# Designing a minibinder for an acyl-CoA thioesterase

Our target is an acyl-CoA thioesterase from Alteromonas, possibly just one domain of it. The site combines an exposed beta strand near the N-terminus with the face of a neighbouring helix and the loop that follows it. We approach it with a 64-residue minibinder. All the structures and binding effects we discuss are inferred by computation, and none is measured.

The target sequence: MAHPTTTFRFLAEPTDVNFGGNVHGGIVMKWIDQAAYACAAQWSKCYCVTVSANGIRFIKPIKVGQLVEITACLVHTGASSMHIYVVVKSGDATANTTSVANRCFITFMAVDCDGKPVHVPSYVPEDEQHMQLELVAMHAKDFAKQLDSDFTENIGVH

The starting binder: RRYFEIEMNGYDENRDEYLQALYKRFEAEGLTDEQRALFQEAADAYENGDTEAFREAIQALFGQ

Backbone model:
Amino acid sequence: MAHPTTTFRFLAEPTDVNFGGNVHGGIVMKWIDQAAYACAAQWSKCYCVTVSANGIRFIKPIKVGQLVEITACLVHTGASSMHIYVVVKSGDATANTTSVANRCFITFMAVDCDGKPVHVPSYVPEDEQHMQLELVAMHAKDFAKQLDSDFTENIGVH
Amino acid sequence: RRYFEIEMNGYDENRDEYLQALYKRFEAEGLTDEQRALFQEAADAYENGDTEAFREAIQALFGQ
Repeated sequence: MAHPTTTFRFLAEPTDVNFGGNVHGGIVMKWIDQAAYACAAQWSKCYCVTVSANGIRFIKPIKVGQLVEITACLVHTGASSMHIYVVVKSGDATANTTSVANRCFITFMAVDCDGKPVHVPSYVPEDEQHMQLELVAMHAKDFAKQLDSDFTENIGVH
Repeated sequence: RRYFEIEMNGYDENRDEYLQALYKRFEAEGLTDEQRALFQEAADAYENGDTEAFREAIQALFGQ
């Protein structure tokens, strides 16, 4: 059984970059969202809404003309939620090597036409690597819950 | 034409419902005439069992 993944491959274009020649961080997040949505929609067969993004790490800039490879992998499911691990790699298109430029977790919820949660098929990891990815996703979910509590209780923002 | 490739693994084959989920997402953001045509191409490919044409239409949608 293959793990549920969606991979995008493309070249960074001049329209993706800021004045300094680096791809805008917002554009990278747009790419991440698109790849993760494709993964979530394929798994759930439903319209999905973004719940959160966690563990976002910009590791290196992406330059115009580089090959970009984005892999979105479903690593954990709740009743209606899908927790997707996304890795963005980039490298010189001619060098045949890429390295990690960004990684994060994105959570989607499947919803019906009224915006109510819809049950999704359960994901079960089948090897040690994916068991560890699920564990990390669950930790990220727990940290996000703690932040929500801190905002409400300590800062007063819901 | 922009180079853009999509690879999908580990999913059940039910492309009609997937296509509908994608359509709702793009519609909510505002469909262009080009996107509408690409969705029609994907729907036609699905009805004809043409998996390569379906893949190409989806790649074009995301590669805009």

The binder's strand pairs with target T5, T7 and R9, while its first helix lies against target Y37, A41 and Q42. Each design makes one or more swaps in the best binder so far, which we call the current lead.

## The first helix and its approaches

We begin with Y18->F, in the binder's first helix, where the tyrosine rests against target A41 and Q42. Predicted affinity improves, and this becomes the current lead. The phenylalanine keeps those contacts and adds target A38, so this patch may prefer a ring without a polar hydroxyl. Farther away, binder R1 takes over from R2 beside target E13.

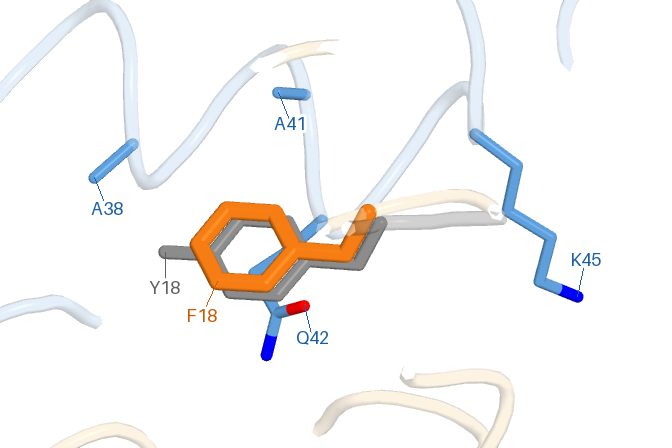
Y18->F beside target A38, A41, Q42 and K45, with the old side chain gray, the new one orange and target residues blue. Throughout, dashed lines are the polar contacts of just the one model drawn; some don't hold up in repeat predictions, and the text doesn't count them.

Next comes N14->D, in the loop before that helix, where the asparagine leans on target K45. The computed consequence is a large loss of binding. You might expect an acid to suit a lysine, but the aspartate leaves K45 and only grazes target Q42. Binder Y11 also loses its hydrogen bond to target T5, and binder E29 approaches the like-charged target D33. Perhaps the new charge unsettles the loop and shifts the binder.

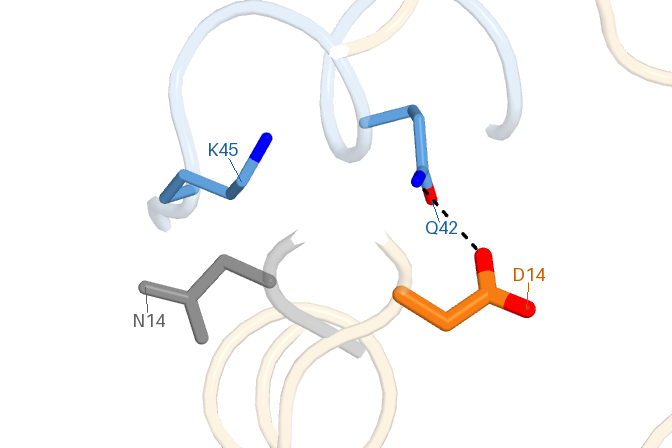
N14->D with target Q42 and K45.

Now take F4->I, F18->Q and R25->K together. Binder F4, in the N-terminal loop, touches target F8 and F10. In the helix, F18 covers target A38, A41 and Q42, while R25 forms a salt bridge with target D33 and lies against Y37 and Y47. We'd expect this variant to bind far more weakly than the current lead. It cannot be placed reliably on the target, so we have no new contacts to read. Losing two aromatic rings is a plausible cause, but no swap is isolated.

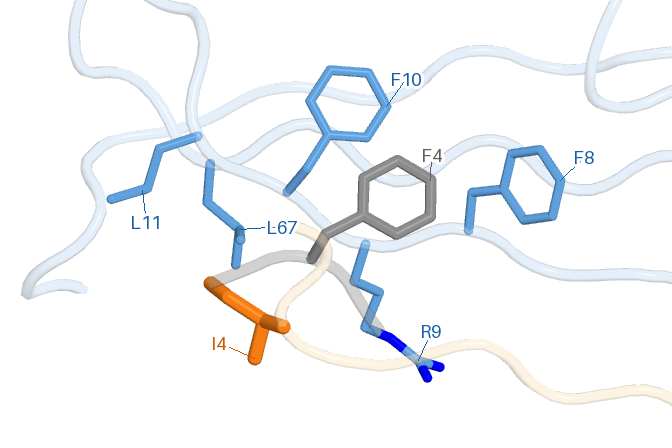
F4->I among target F8, R9, F10, L11 and L67.

Another design combines I6->N, E17->Q and F18->V. The strand's I6 touches target F8, the helix's E17 touches target K45, and F18 sits on the patch around target A38. Here, modelled binding is far weaker than the current lead's. No dependable complex emerges, possibly because both strand and helix give up hydrophobic surface.

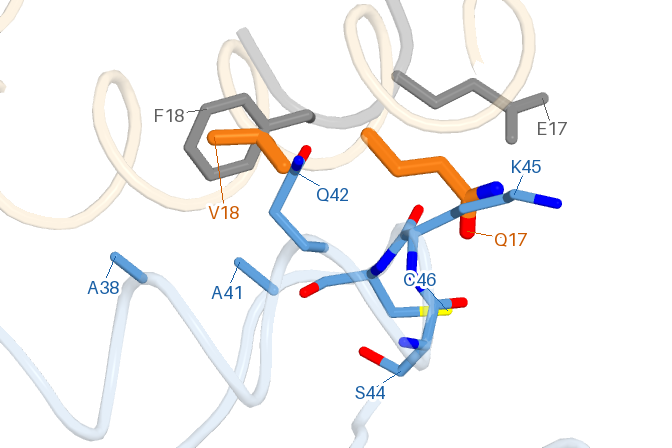
F18->V and E17->Q laid onto the earlier design's pose, near target A38, A41, Q42 and K45.

## The strand and its flanking loops

What about F4->G alone, at the ring that meets target F8 and F10? Predicted affinity falls sharply. The binder has no well-defined position, and this time a single swap is responsible. Glycine removes the aromatic contact and loosens the backbone, and either could matter.

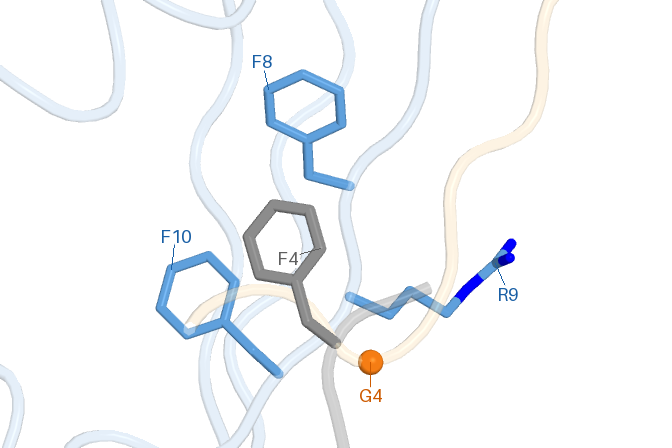
F4->G beside target F8, R9 and F10.

At the strand's other end, we try N9->E with Y11->M. Binder N9 pairs its backbone with target T5. Y11, in the following loop, touches target P4, T5, C39, Q42 and W43, and hydrogen-bonds to T5 and T6. The predicted consequence is a gain in binding, so both swaps join the current lead. Yet E9 only brushes target A2, H3, T5 and Q42, and M11 only brushes Q42. Binder R2 meanwhile replaces R1 at target L11 and E13, regaining a salt bridge. The local contacts don't explain this gain.

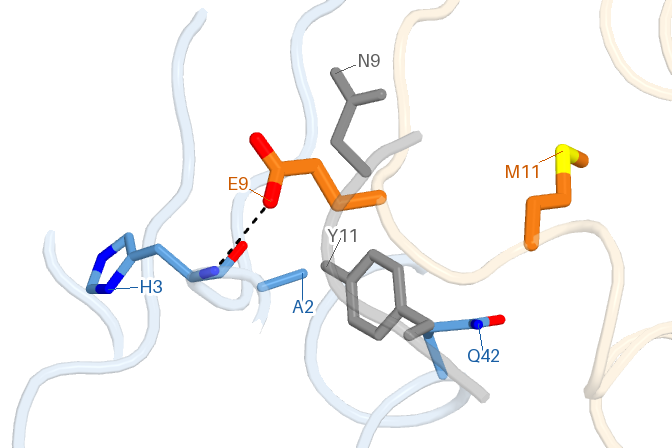
Y11->M and N9->E near target A2, H3 and Q42, with the old binder laid onto the new pose.

Now we pair F4->M with N14->D, changing the ring against target F8 and F10 and the asparagine against target K45. We'd expect much weaker binding than the current lead's. No convincing arrangement is found. N14->D was already costly alone, so we cannot tell whether methionine could stand in for the ring.

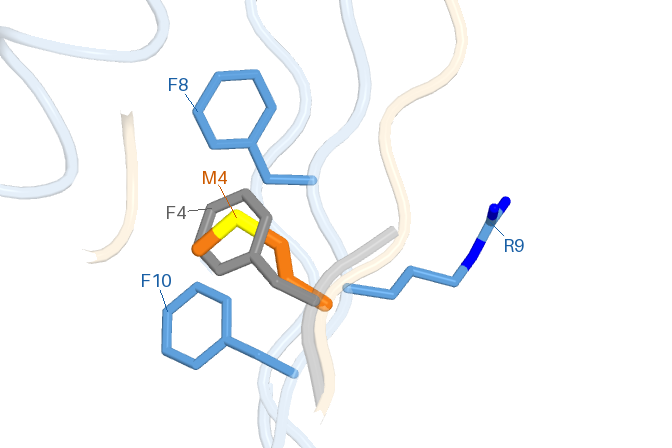
F4->M with target F8, R9 and F10.

Consider E7->W with M11->N. Binder E7 pairs its backbone with target T7 and forms a salt bridge with target R9, while M11 lightly touches target Q42. This variant's binding is computed to be far below the current lead's. Its placement is uncertain. Tryptophan cannot keep the salt bridge, which may contribute, although the loop changes too.

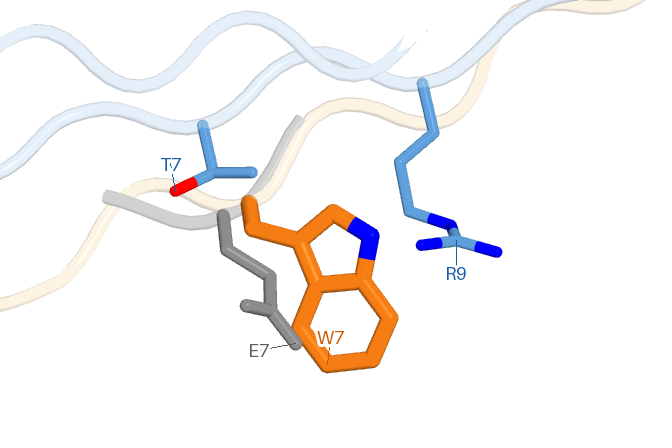
E7->W beside target T7 and R9.

The next design carries I6->E, E7->I and E17->G. The old residues meet target F8, target T7 and R9, and target K45, respectively. Predicted affinity is severely compromised, with no trustworthy complex to inspect. The strand swaps put a charge beside an aromatic ring and a hydrocarbon beside an arginine, probably mismatching both, and glycine may weaken the helix.

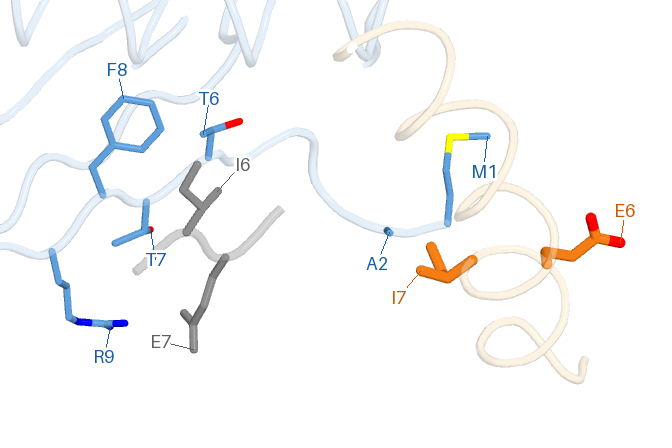
E7->I and I6->E laid onto the earlier design's pose, along target T6, T7, F8 and R9.

We turn to R2->V, Y3->L and E9->L. In the N-terminal loop, R2 forms salt bridges with target E13 and D16 and hydrogen-bonds to the backbone of target L11, while Y3 rests on target F10. Binder E9 skims the target's N-terminus and Q42. The modelled result is a large loss of binding. The binder's position is unresolved; losing the arginine's charge and the tyrosine's ring could both contribute.

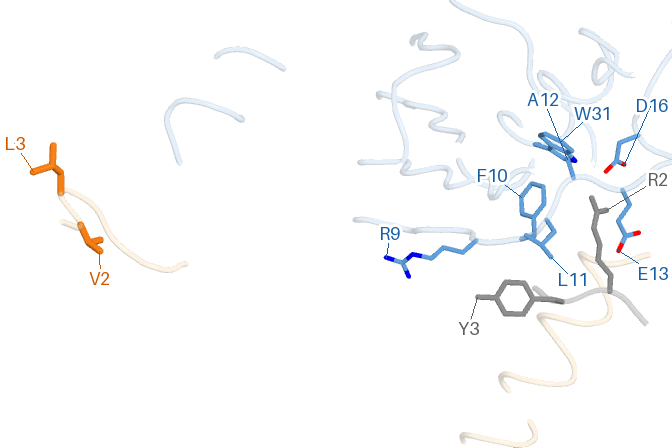
R2->V and Y3->L laid onto the earlier design's pose, near target F10, L11, E13 and D16.

Now E5->Q, at a strand residue whose backbone pairs with target R9. We'd expect binding about on par with the current lead's, and the swap is not kept. Glutamine makes the same backbone hydrogen bond, which suggests that the side chain's charge matters little here.

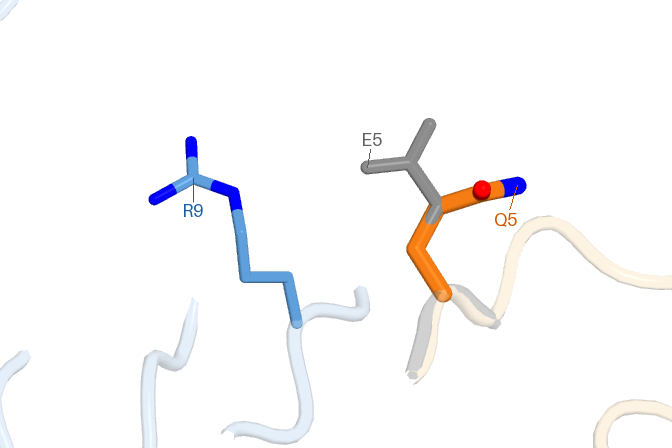
E5->Q opposite target R9.

Then come R2->H and E7->S, at the arginine paired with target E13 and D16 and the glutamate paired with target R9. This variant is predicted to bind more weakly than the current lead. Binder H2 makes a backbone hydrogen bond to target E13, S7 stays paired with target T7, and R1 moves in against target F10, L11 and E13. The salt bridges at both swapped positions are gone, a likely reason for the decline.

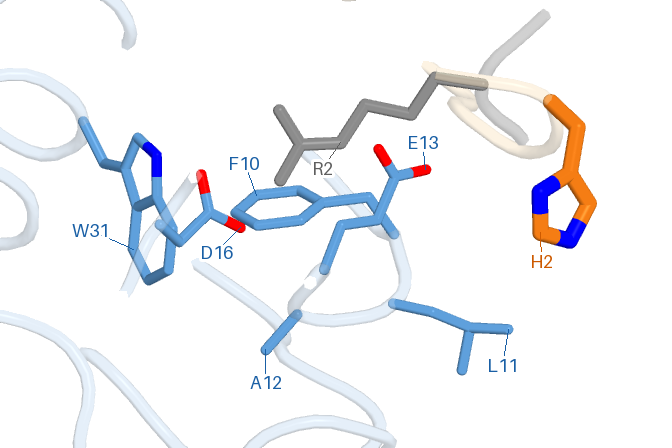
R2->H among target F10, L11, E13 and D16.

Take F4->I, E7->Y and E9->V. These replace the ring on target F8 and F10, the acid facing target R9, and a light contact around target T5. Computed affinity drops steeply, and no reliable binding geometry appears. That fits a need for binder F4 or E7, without separating them from each other or from the third swap.

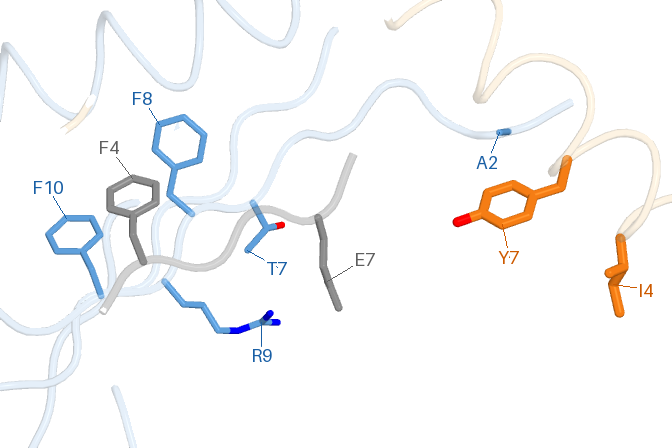
E7->Y and F4->I laid onto the earlier design's pose, beside target T7, F8, R9 and F10.

## Across the helix and strand

In the first helix, we try E17->D and A21->V. Binder E17 touches target K45, and the backbone of A21 hydrogen-bonds to target Y37. The predicted effect is a large loss of binding. D17 still meets K45, while V21 contacts target Y37, C46 and Y47 but lacks the hydrogen bond. Both new residues are poorer helix formers, which may outweigh the added contact.

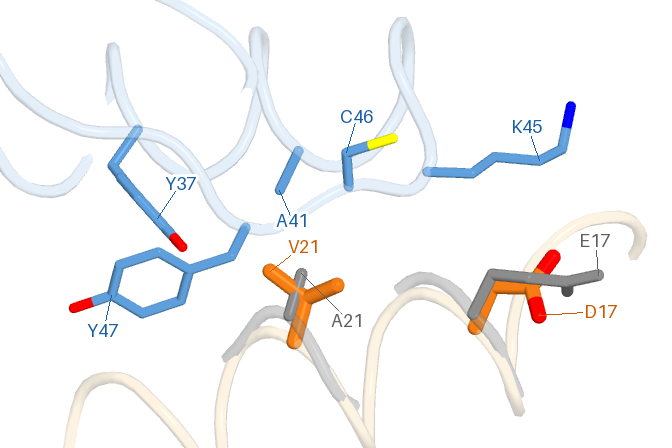
A21->V and E17->D with target Y37, A41, K45, C46 and Y47.

Next are M8->F, E17->A and N48->A. The strand's M8 lies against target T6, A38 and Q42, E17 meets target K45, and N48, in the second helix, has no lasting target contact. We'd expect stronger binding than the current lead's, and all three swaps are carried forward. Binder F8 and A17 keep the same partners, and A48 remains uninvolved. Binder E9 now pairs with target T5, and M11 reaches target P4 and C39. The ring may fill its space better, and the alanines may steady their helices, but we cannot divide the credit.

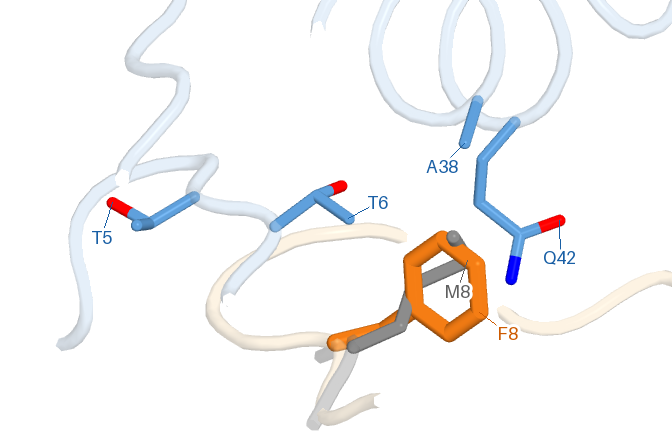
M8->F beside target T5, T6, A38 and Q42.

Now we combine E7->S with G10->A. Binder E7 engages target T7 and R9, and G10, just past the strand, skims target A2, H3, P4 and W43. Modelled binding is far weaker than the current lead's, with no credible placement. Serine gives up the salt bridge, but an earlier design containing it still docked, so alanine may add strain in the loop.

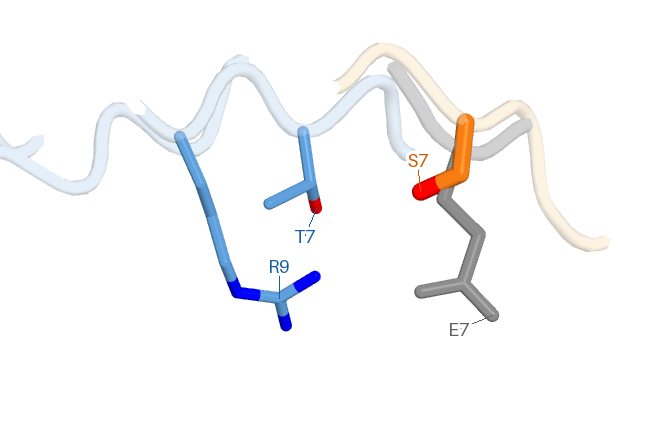
E7->S with target T7 and R9.

What about F18->I, at the helix position covering target A38, A41 and Q42? Predicted affinity is greatly reduced. Isoleucine retains only Q42, and binder D12 loses its backbone hydrogen bond to target K45. Hydrophobicity alone seems insufficient: the position probably needs the reach and flat shape of a ring.

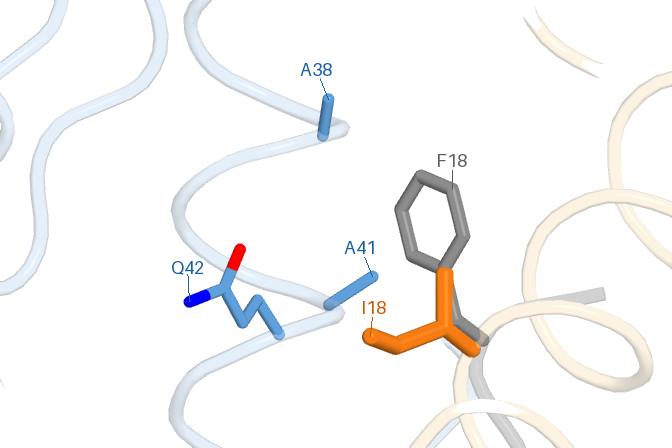
F18->I against target A38, A41 and Q42.

Along the strand, we try I6->F, E7->R and E9->R. Binder I6 touches target F8, E7 engages target T7 and R9, and E9 pairs with target T5. The computed consequence is a heavy loss of binding. No complex can be modelled with confidence. Arginine at binder position 7 would face the target's own R9, so repulsion is plausible, though the other swaps may contribute.

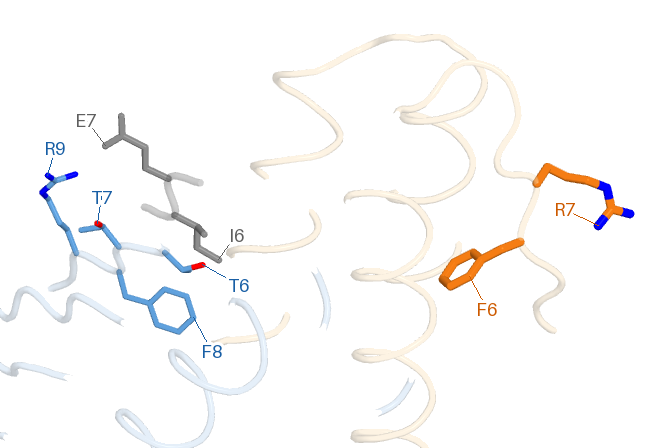
E7->R and I6->F laid onto the earlier design's pose, along target T6, T7, F8 and R9.

Consider Y3->L with A21->P. The loop's tyrosine rests on target F10, and the helix's alanine hydrogen-bonds through its backbone to target Y37. We'd expect far weaker binding than the current lead's. L3 only grazes target R9, F10 and L11. P21 keeps the hydrogen bond and adds target A41 and C46, but binder F8, D12 and L22 lose contacts with target A38, K45 and Y37, respectively. Proline may distort the helix while leucine loosens the loop's hold.

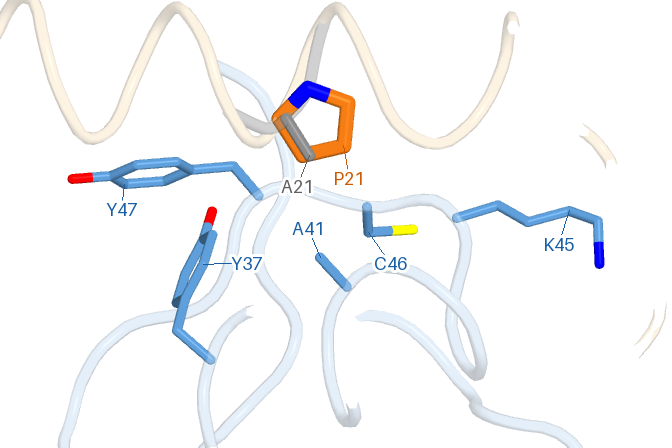
A21->P near target Y37, A41, K45, C46 and Y47.

## The whole interface

The best design overall carries M8->F, N9->E, Y11->M, E17->A, Y18->F and N48->A, and is predicted to bind far better than the starting binder, with a confidently modelled interface.

Its sequence: RRYFEIEFEGMDENRDAFLQALYKRFEAEGLTDEQRALFQEAADAYEAGDTEAFREAIQALFGQ

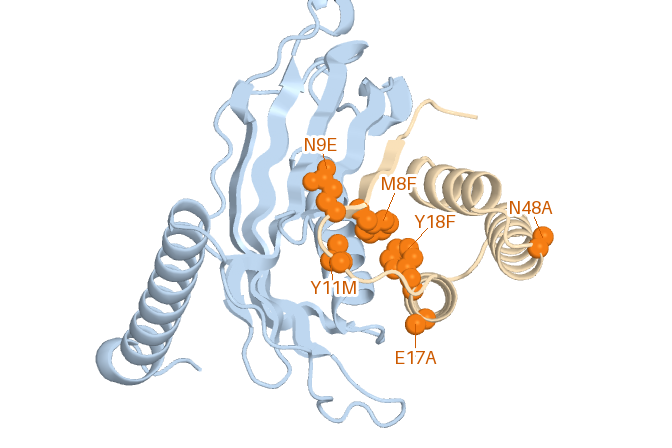
The whole final complex, with the target pale blue, the binder pale orange and side chains that differ from the start as orange spheres.

So what does this target want? The predictions favor a binder strand whose positions 5, 7 and 9 pair with the backbone of target R9, T7 and T5. Position 5 accepts glutamate or glutamine. Matching charges appear useful nearby, with binder E7 facing target R9 and binder R2 facing target E13 and D16, although that evidence comes from combined swaps.

They also favor hydrophobic cover on two patches. Binder Y3, F4 and I6 cover target F8 and F10, while binder F8 and F18 meet the helix around target A38 and Q42. Single swaps give the clearest support to phenylalanine at binder positions 4 and 18. Completing the modelled interface, binder M11 reaches target C39 and W43, N14 and A17 sit by target K45, a small A21 adjoins target Y37, and R25 pairs with target D33.

The predictions argue against removing the rings at binder positions 4 and 18, or placing aspartate at 14. More tentatively, they disfavor polar residues at 6, giving up the charges at 2 and 7, and valine or proline at 21, even where these add contacts.